# Design review: a minibinder against flavodoxin

Flavodoxin target sequence: MKSLIIYASHHHGNTEKLVKHMAENYDIKLVNAEKEDQVDYDGYDLIGFASGMDFGKFYPQVTDLAEKLPAGKKVYALYTCGMDSSNYGKQIEEIAEHTDCKYLGKFGCKGYDTYGPWKLIGGINKAHPSESEMADACAFYESISK

Starting binder sequence: MSAELLSILIDIHLLLYNPDSFESVEAYREKLREVTEKVKASGKPKLVAQYKEDNRHIKAKIEEREAQ

Predicted complex (target, then binder):
Amino acid sequence: MKSLIIYASHHHGNTEKLVKHMAENYDIKLVNAEKEDQVDYDGYDLIGFASGMDFGKFYPQVTDLAEKLPAGKKVYALYTCGMDSSNYGKQIEEIAEHTDCKYLGKFGCKGYDTYGPWKLIGGINKAHPSESEMADACAFYESISK
Amino acid sequence: MSAELLSILIDIHLLLYNPDSFESVEAYREKLREVTEKVKASGKPKLVAQYKEDNRHIKAKIEEREAQ
């Protein structure tokens, strides 16, 4: 099974740390959506979309590429956030559905967040993503890539 | 940091980053009103000063939702 992750990571590099850790442990091609506005999905079976949360949404660079999915791919979402919410990753689920792809689920973890109200106290989650959270992302990947 | 300050910061975060959690535009506005009063009552000048920018962003998100 050929595996690809398309990601965008701003600010403290939380999402980039997560996907690079996964690519150190598994044969995963990484595509930085901040640098690439086109992706050739041909030859890849498992496609991950990874983003920090930008006011409750994935970065448009990631979702724009997800909208170009060909039918028949297996798709999942990864995200990092200051505080998690049950609706995070729903954009990727909805895109997978209307592009005739199979949505396999999502994984989210904490990331260092110094924006909005958290500026006042110097941020939250400074030690995140943690080694434990990155190991959990790998376990999630194994469960969906089997 | 006090539990009151942390509660206010969490509320501001939810207003900025989780707008879909509010059942309606009116619920969203009411929460903004509530949090604005907590910020004012806190008497914390740095919180008040920073909240001005957050408040502007939240108001813009409410207007976006109201227009839909």

All structures and changes in binding described here were predicted by computation, and none was confirmed by measurement.

## Trial 1: Position 51

With phenylalanine in place of Tyr51 in the binder's third helix, the complex was predicted to be far more stable. The starting binder had no reliable placement on the target. Phe51 made no consistent target contact, so removing the hydroxyl presumably helped indirectly, perhaps through the binder's own packing. This variant became the working design.

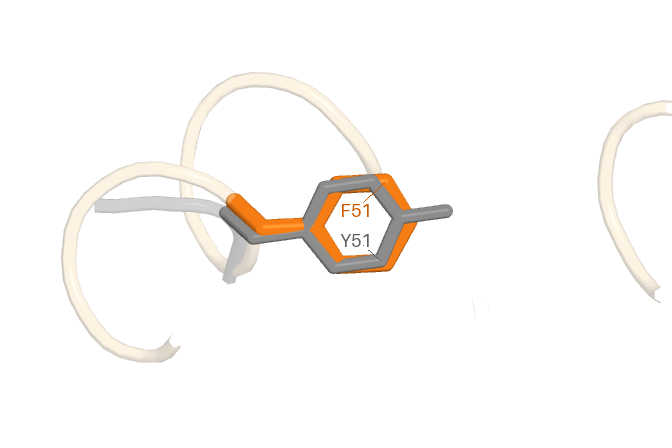
Phenylalanine in place of Tyr51, with no target residue near enough to draw; close-ups show old side chains in gray, new ones in orange and target residues in blue. Each close-up shows one of several predicted models, with close polar atoms joined by dashes; the text counts only contacts that most of the models share.

## Trial 2: Positions 16 and 54

Predicted affinity fell sharply with tryptophan in place of Leu16 and valine in place of Asp54. Leu16, in the first helix, had rested against target Phe55, and Asp54, in the third, against target Gly116. The variant could not be placed with confidence, so neither substitution could be singled out. Both were dropped.

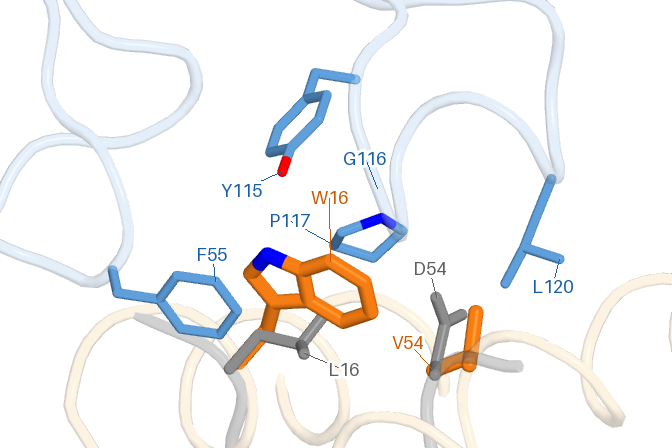
Tryptophan in place of Leu16 and valine in place of Asp54, near target Phe55 and Gly116.

## Trial 3: Positions 28 and 61

Arginine in place of Tyr28, with alanine in place of Lys61, was a large predicted regression. Tyr28, in the second helix, had no lasting target contact, while Lys61, in the third, had lain against target Phe55. No dependable binding geometry emerged, possibly through lost packing or a disturbed fold. The pair was set aside.

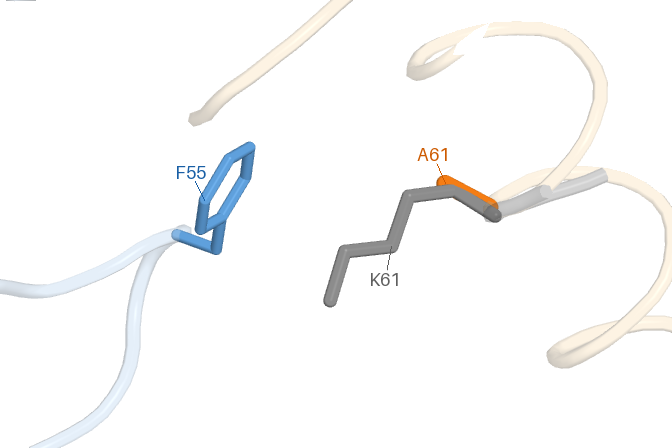
Alanine in place of Lys61, beside target Phe55.

## Trial 4: Positions 17 and 21

Modelled binding seemed stronger with methionine in place of Tyr17 and aspartate in place of Ser21. In the first helix, Met17 kept tyrosine's packing against target Met53 and Phe55, gave up Tyr115, and gained a backbone-to-backbone hydrogen bond with Gly56. In the following loop, Asp21 hydrogen-bonded to target Asn87, where serine had made no regular contact. Either new bond may have helped, and both substitutions were carried forward.

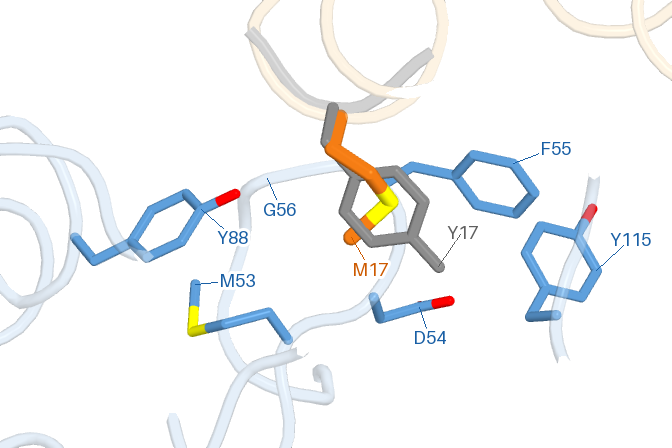
Methionine in place of Tyr17, among target Met53, Phe55, Gly56 and Tyr115.

## Trial 5: Position 6

With methionine in place of Leu6, the computed complex was about as stable as before. Both side chains leaned from the first helix onto target Trp118, suggesting that either hydrophobic shape suited the ring. The working design kept leucine.

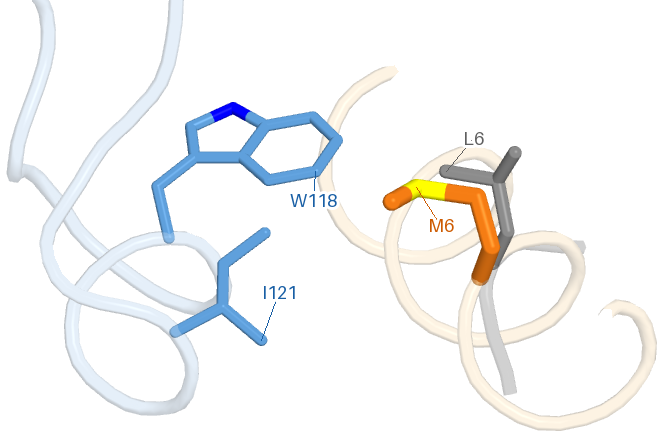
Methionine in place of Leu6, near target Trp118 and Ile121.

## Trial 6: Positions 18 and 46

Predicted affinity increased with methionine in place of Asn18 and glutamate in place of Lys46. Loop residue 18 traded hydrogen bonds to target Ser85 and Tyr88 for packing against Met83 and Ser85. In the third helix, Glu46 settled against target Leu120, which lysine had only grazed. The binder's Asp20 also gained packing and a backbone hydrogen bond with target Asn87. Closer packing plausibly outweighed the lost bonds, and both substitutions were adopted.

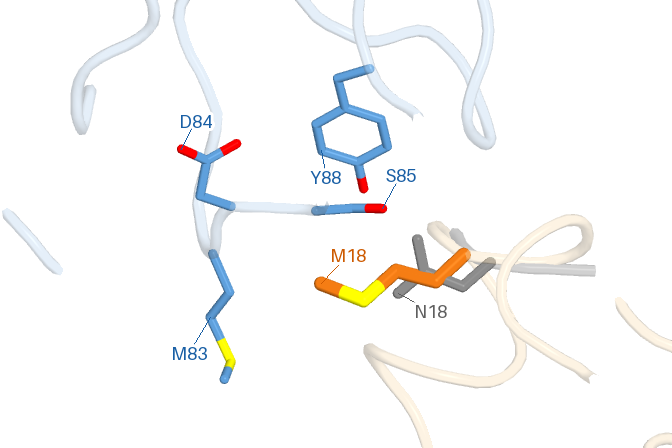
Methionine in place of Asn18, near target Met83, Ser85 and Tyr88.

## Trial 7: Positions 20 and 46

Glutamate in place of Asp20, with leucine in place of Glu46, brought essentially no predicted change. Loop residue 20 retained its contacts with target Asn87 but lost its salt bridge to target Lys57. That lysine paired with the binder's Glu64 instead, perhaps compensating, although it also approached the like-charged binder Lys61. Leu46 hardly reached target Leu120. Neither substitution was kept.

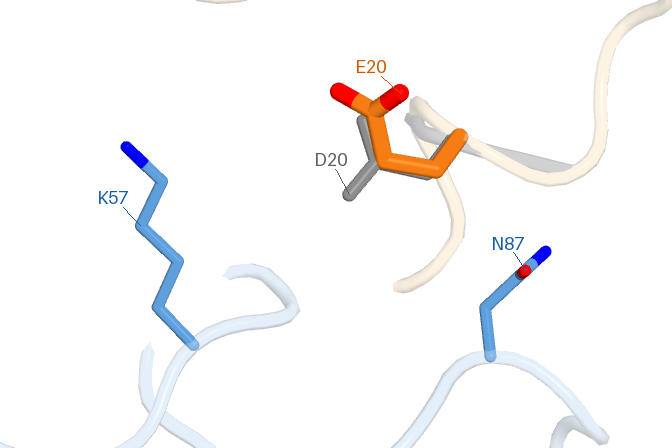
Glutamate in place of Asp20, beside target Lys57 and Asn87.

## Trial 8: Positions 17 and 18

Modelled binding looked much weaker with phenylalanine in place of Met17 and valine in place of Met18. Phe17 added contact with target Tyr115 and kept a backbone hydrogen bond to Tyr88, but lost the one to Gly56. The shorter Val18 touched target Ser85 without reaching Met83. Binder Asp20 also let go of target Asn87, and binder Asp21 of target Ser85, suggesting a shifted loop. Both methionines stayed.

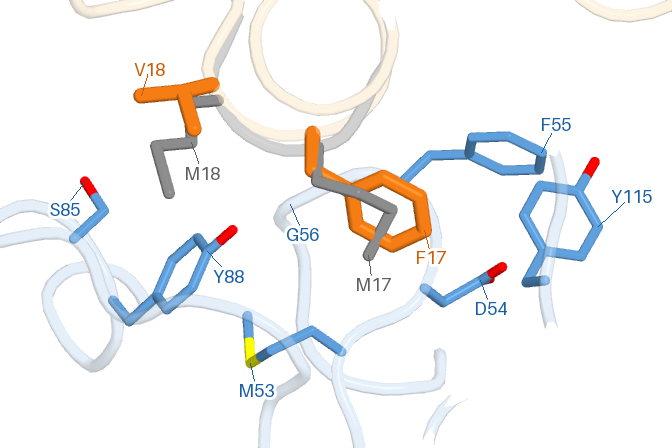
Phenylalanine in place of Met17 and valine in place of Met18, near target Phe55, Gly56, Ser85 and Tyr115.

## Trial 9: Positions 18 and 50

With glutamate in place of Met18 and valine in place of Gln50, the complex was predicted to be far less stable. Glu18 hydrogen-bonded to target Ser85 and Tyr88, as asparagine had, but left Met83. In the third helix, Val50 still touched target Leu120 but lost glutamine's packing and hydrogen bond at the Gly116 backbone, a bond its nonpolar side chain cannot make. Backbone hydrogen bonds from binder Met17 and Asp20 to target Tyr88 and Asn87 also disappeared. Either substitution could have been responsible, and neither was retained.

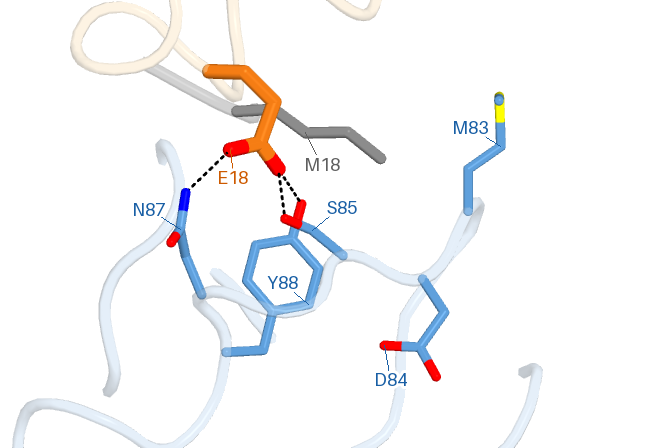
Glutamate in place of Met18, near target Met83, Ser85 and Tyr88.

## Trial 10: Positions 21 and 46

Predicted affinity dropped steeply with serine in place of Asp21 and isoleucine in place of Glu46. Serine lost aspartate's hydrogen bonds to target Ser85 and Asn87, and Ile46 only brushed target Leu120. Binder Leu16 left target Phe55, and Asp20 lost its backbone bond to target Asn87. Since weak contact at position 46 had been tolerated in trial 7, the missing carboxylate at 21 was the likelier cause. The working design stood.

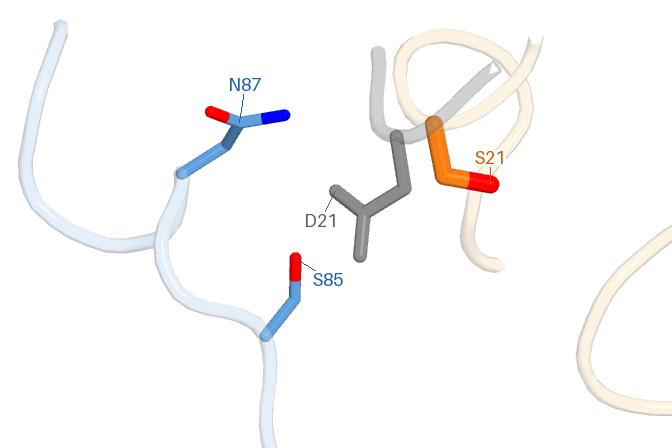
Serine in place of Asp21, beside target Ser85 and Asn87.

## Trial 11: Positions 9 and 46

Methionine in place of Leu9, with arginine in place of Glu46, left predicted binding about the same. In the first helix, Met9 covered target Pro117, Trp118 and Ile121 as leucine had. Arg46 still met target Leu120, suggesting that charge mattered little there. Binder Leu16 gained target Tyr115, while Asp20 lost target Asn87. The pair was not carried forward.

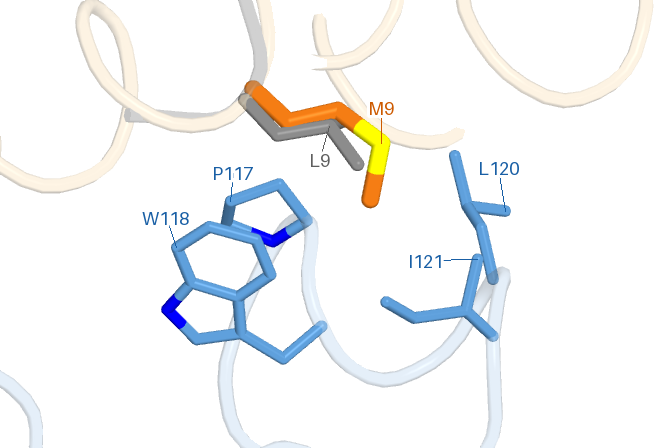
Methionine in place of Leu9, against target Pro117, Trp118 and Ile121.

## Trial 12: Positions 9 and 10

Modelled binding appeared far weaker with arginine in place of Leu9 and valine in place of Ile10. The variant had no trustworthy placement. Arginine's charge probably suited the hydrophobic patch of target Pro117, Trp118 and Ile121 poorly, although shortening Ile10, which had touched target Met83, may also have hurt. Both were discarded.

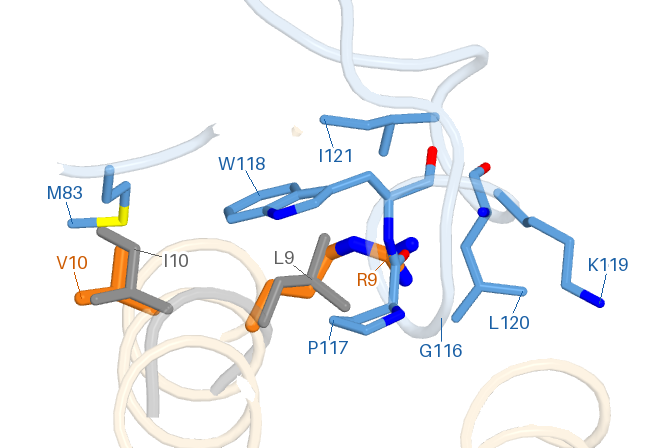
Arginine in place of Leu9 and valine in place of Ile10, laid onto the earlier design's pose near target Met83, Pro117, Trp118 and Ile121.

## Trial 13: Position 47

With alanine in place of Leu47, the computed complex was less stable. Leucine had reached from the third helix onto target Leu120, which alanine's methyl group scarcely touched. Lost hydrophobic packing was the likely cost, and leucine remained.

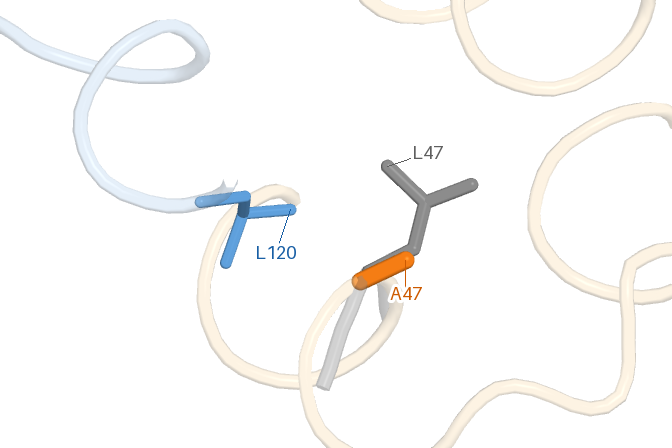
Alanine in place of Leu47, beside target Leu120.

## Trial 14: Positions 13 and 54

Predicted affinity decreased greatly with tryptophan in place of His13 and isoleucine in place of Asp54. His13, in the first helix, had packed against target Met83 and Trp118 and hydrogen-bonded to the latter. No convincing binding arrangement remained. Tryptophan may have been too bulky, but this was also the second such loss with a branched hydrophobic residue at binder position 54, opposite target Gly116. Neither substitution was adopted.

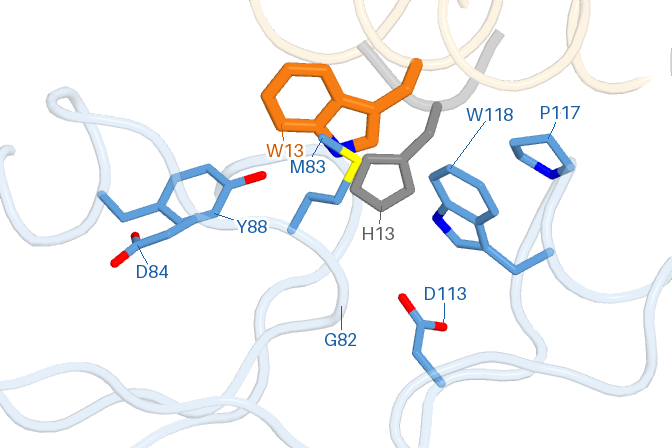
Tryptophan in place of His13, near target Met83, Asp113 and Trp118.

## Trial 15: Position 13

Valine in place of His13 was a predicted regression. Valine packed against target Met83, Pro117 and Trp118 but could not supply histidine's hydrogen bond. Binder Leu16, Gln50 and Asp54 gained contact with target Pro117, while Leu9 lost target Trp118, Asp54 lost target Gly116, and Gln50 lost its bond to that glycine. Histidine was kept, its shape and hydrogen bond apparently holding both helices in position.

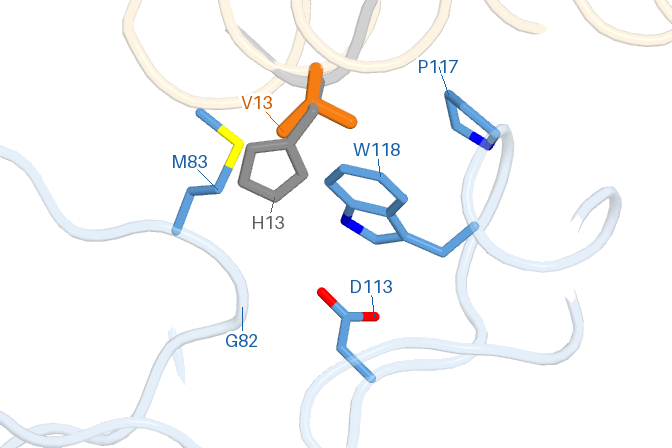
Valine in place of His13, near target Met83, Pro117 and Trp118.

## Trial 16: Positions 17 and 20

With alanine in place of Met17 and glutamate in place of Asp20, modelled binding seemed level with the working design. Ala17 lost the packing against target Met53 and Phe55 but preserved the backbone hydrogen bonds to Gly56 and Tyr88, which may have mattered more. Glu20 lost the salt bridge to target Lys57 and only skimmed Asn87. The contacts did not explain why these losses cost so little. The working design was unchanged.

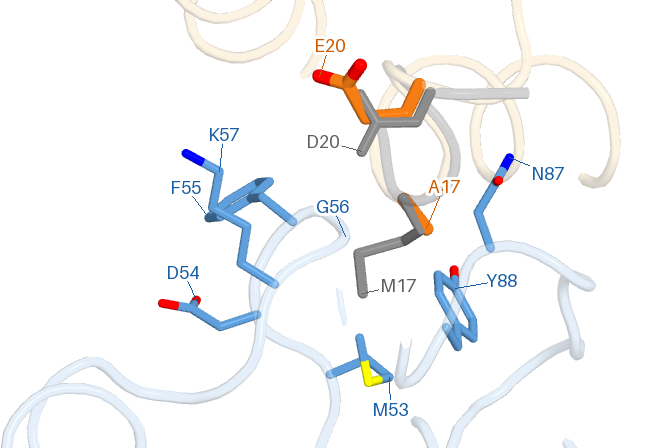
Alanine in place of Met17 and glutamate in place of Asp20, near target Phe55, Gly56, Lys57, Asn87 and Tyr88.

## The final design and what the target wants

The best design overall came from trial 6 and carried Met17, Met18, Asp21, Glu46 and Phe51. It had a confidently modelled interface and was predicted to bind far better than the start.

Final binder sequence: MSAELLSILIDIHLLLMMPDDFESVEAYREKLREVTEKVKASGKPELVAQFKEDNRHIKAKIEEREAQ

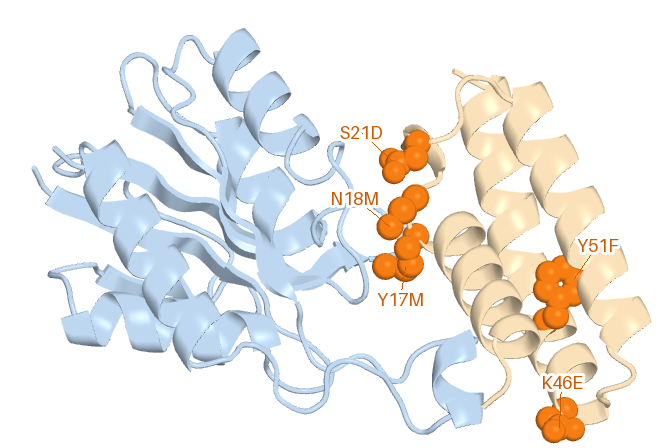
The whole final complex, with the target in pale blue, the binder in pale orange and side chains that differ from the start as orange spheres.

The predictions favored hydrophobic cover over the target's Pro117 to Ile121 stretch, with leucine or methionine at binder position 9 and leucine at 47. They favored histidine at 13, probably because it both packed and hydrogen-bonded against target Trp118. Binder Gln50 and Asp54 met target Gly116, Ile10 met Met83, and Leu16 and Lys61 met Phe55. These are worth retaining, though each was changed only alongside another residue.

Along the target's loops, the predictions favored a non-aromatic binder residue 17 whose backbone could reach Gly56, methionine at 18 against Met83, and aspartate at 21 for Ser85 and Asn87. Away from the interface, phenylalanine was strongly preferred to tyrosine at 51. Binder positions 6, 20 and 46 appeared more forgiving.

The predictions argued most directly against alanine at binder position 47 and valine at 13. On the weaker evidence of paired substitutions, they also discouraged charge at 9, tryptophan at 13 or 16, valine or glutamate at 18, serine at 21, and branched hydrophobic side chains at 50 or 54.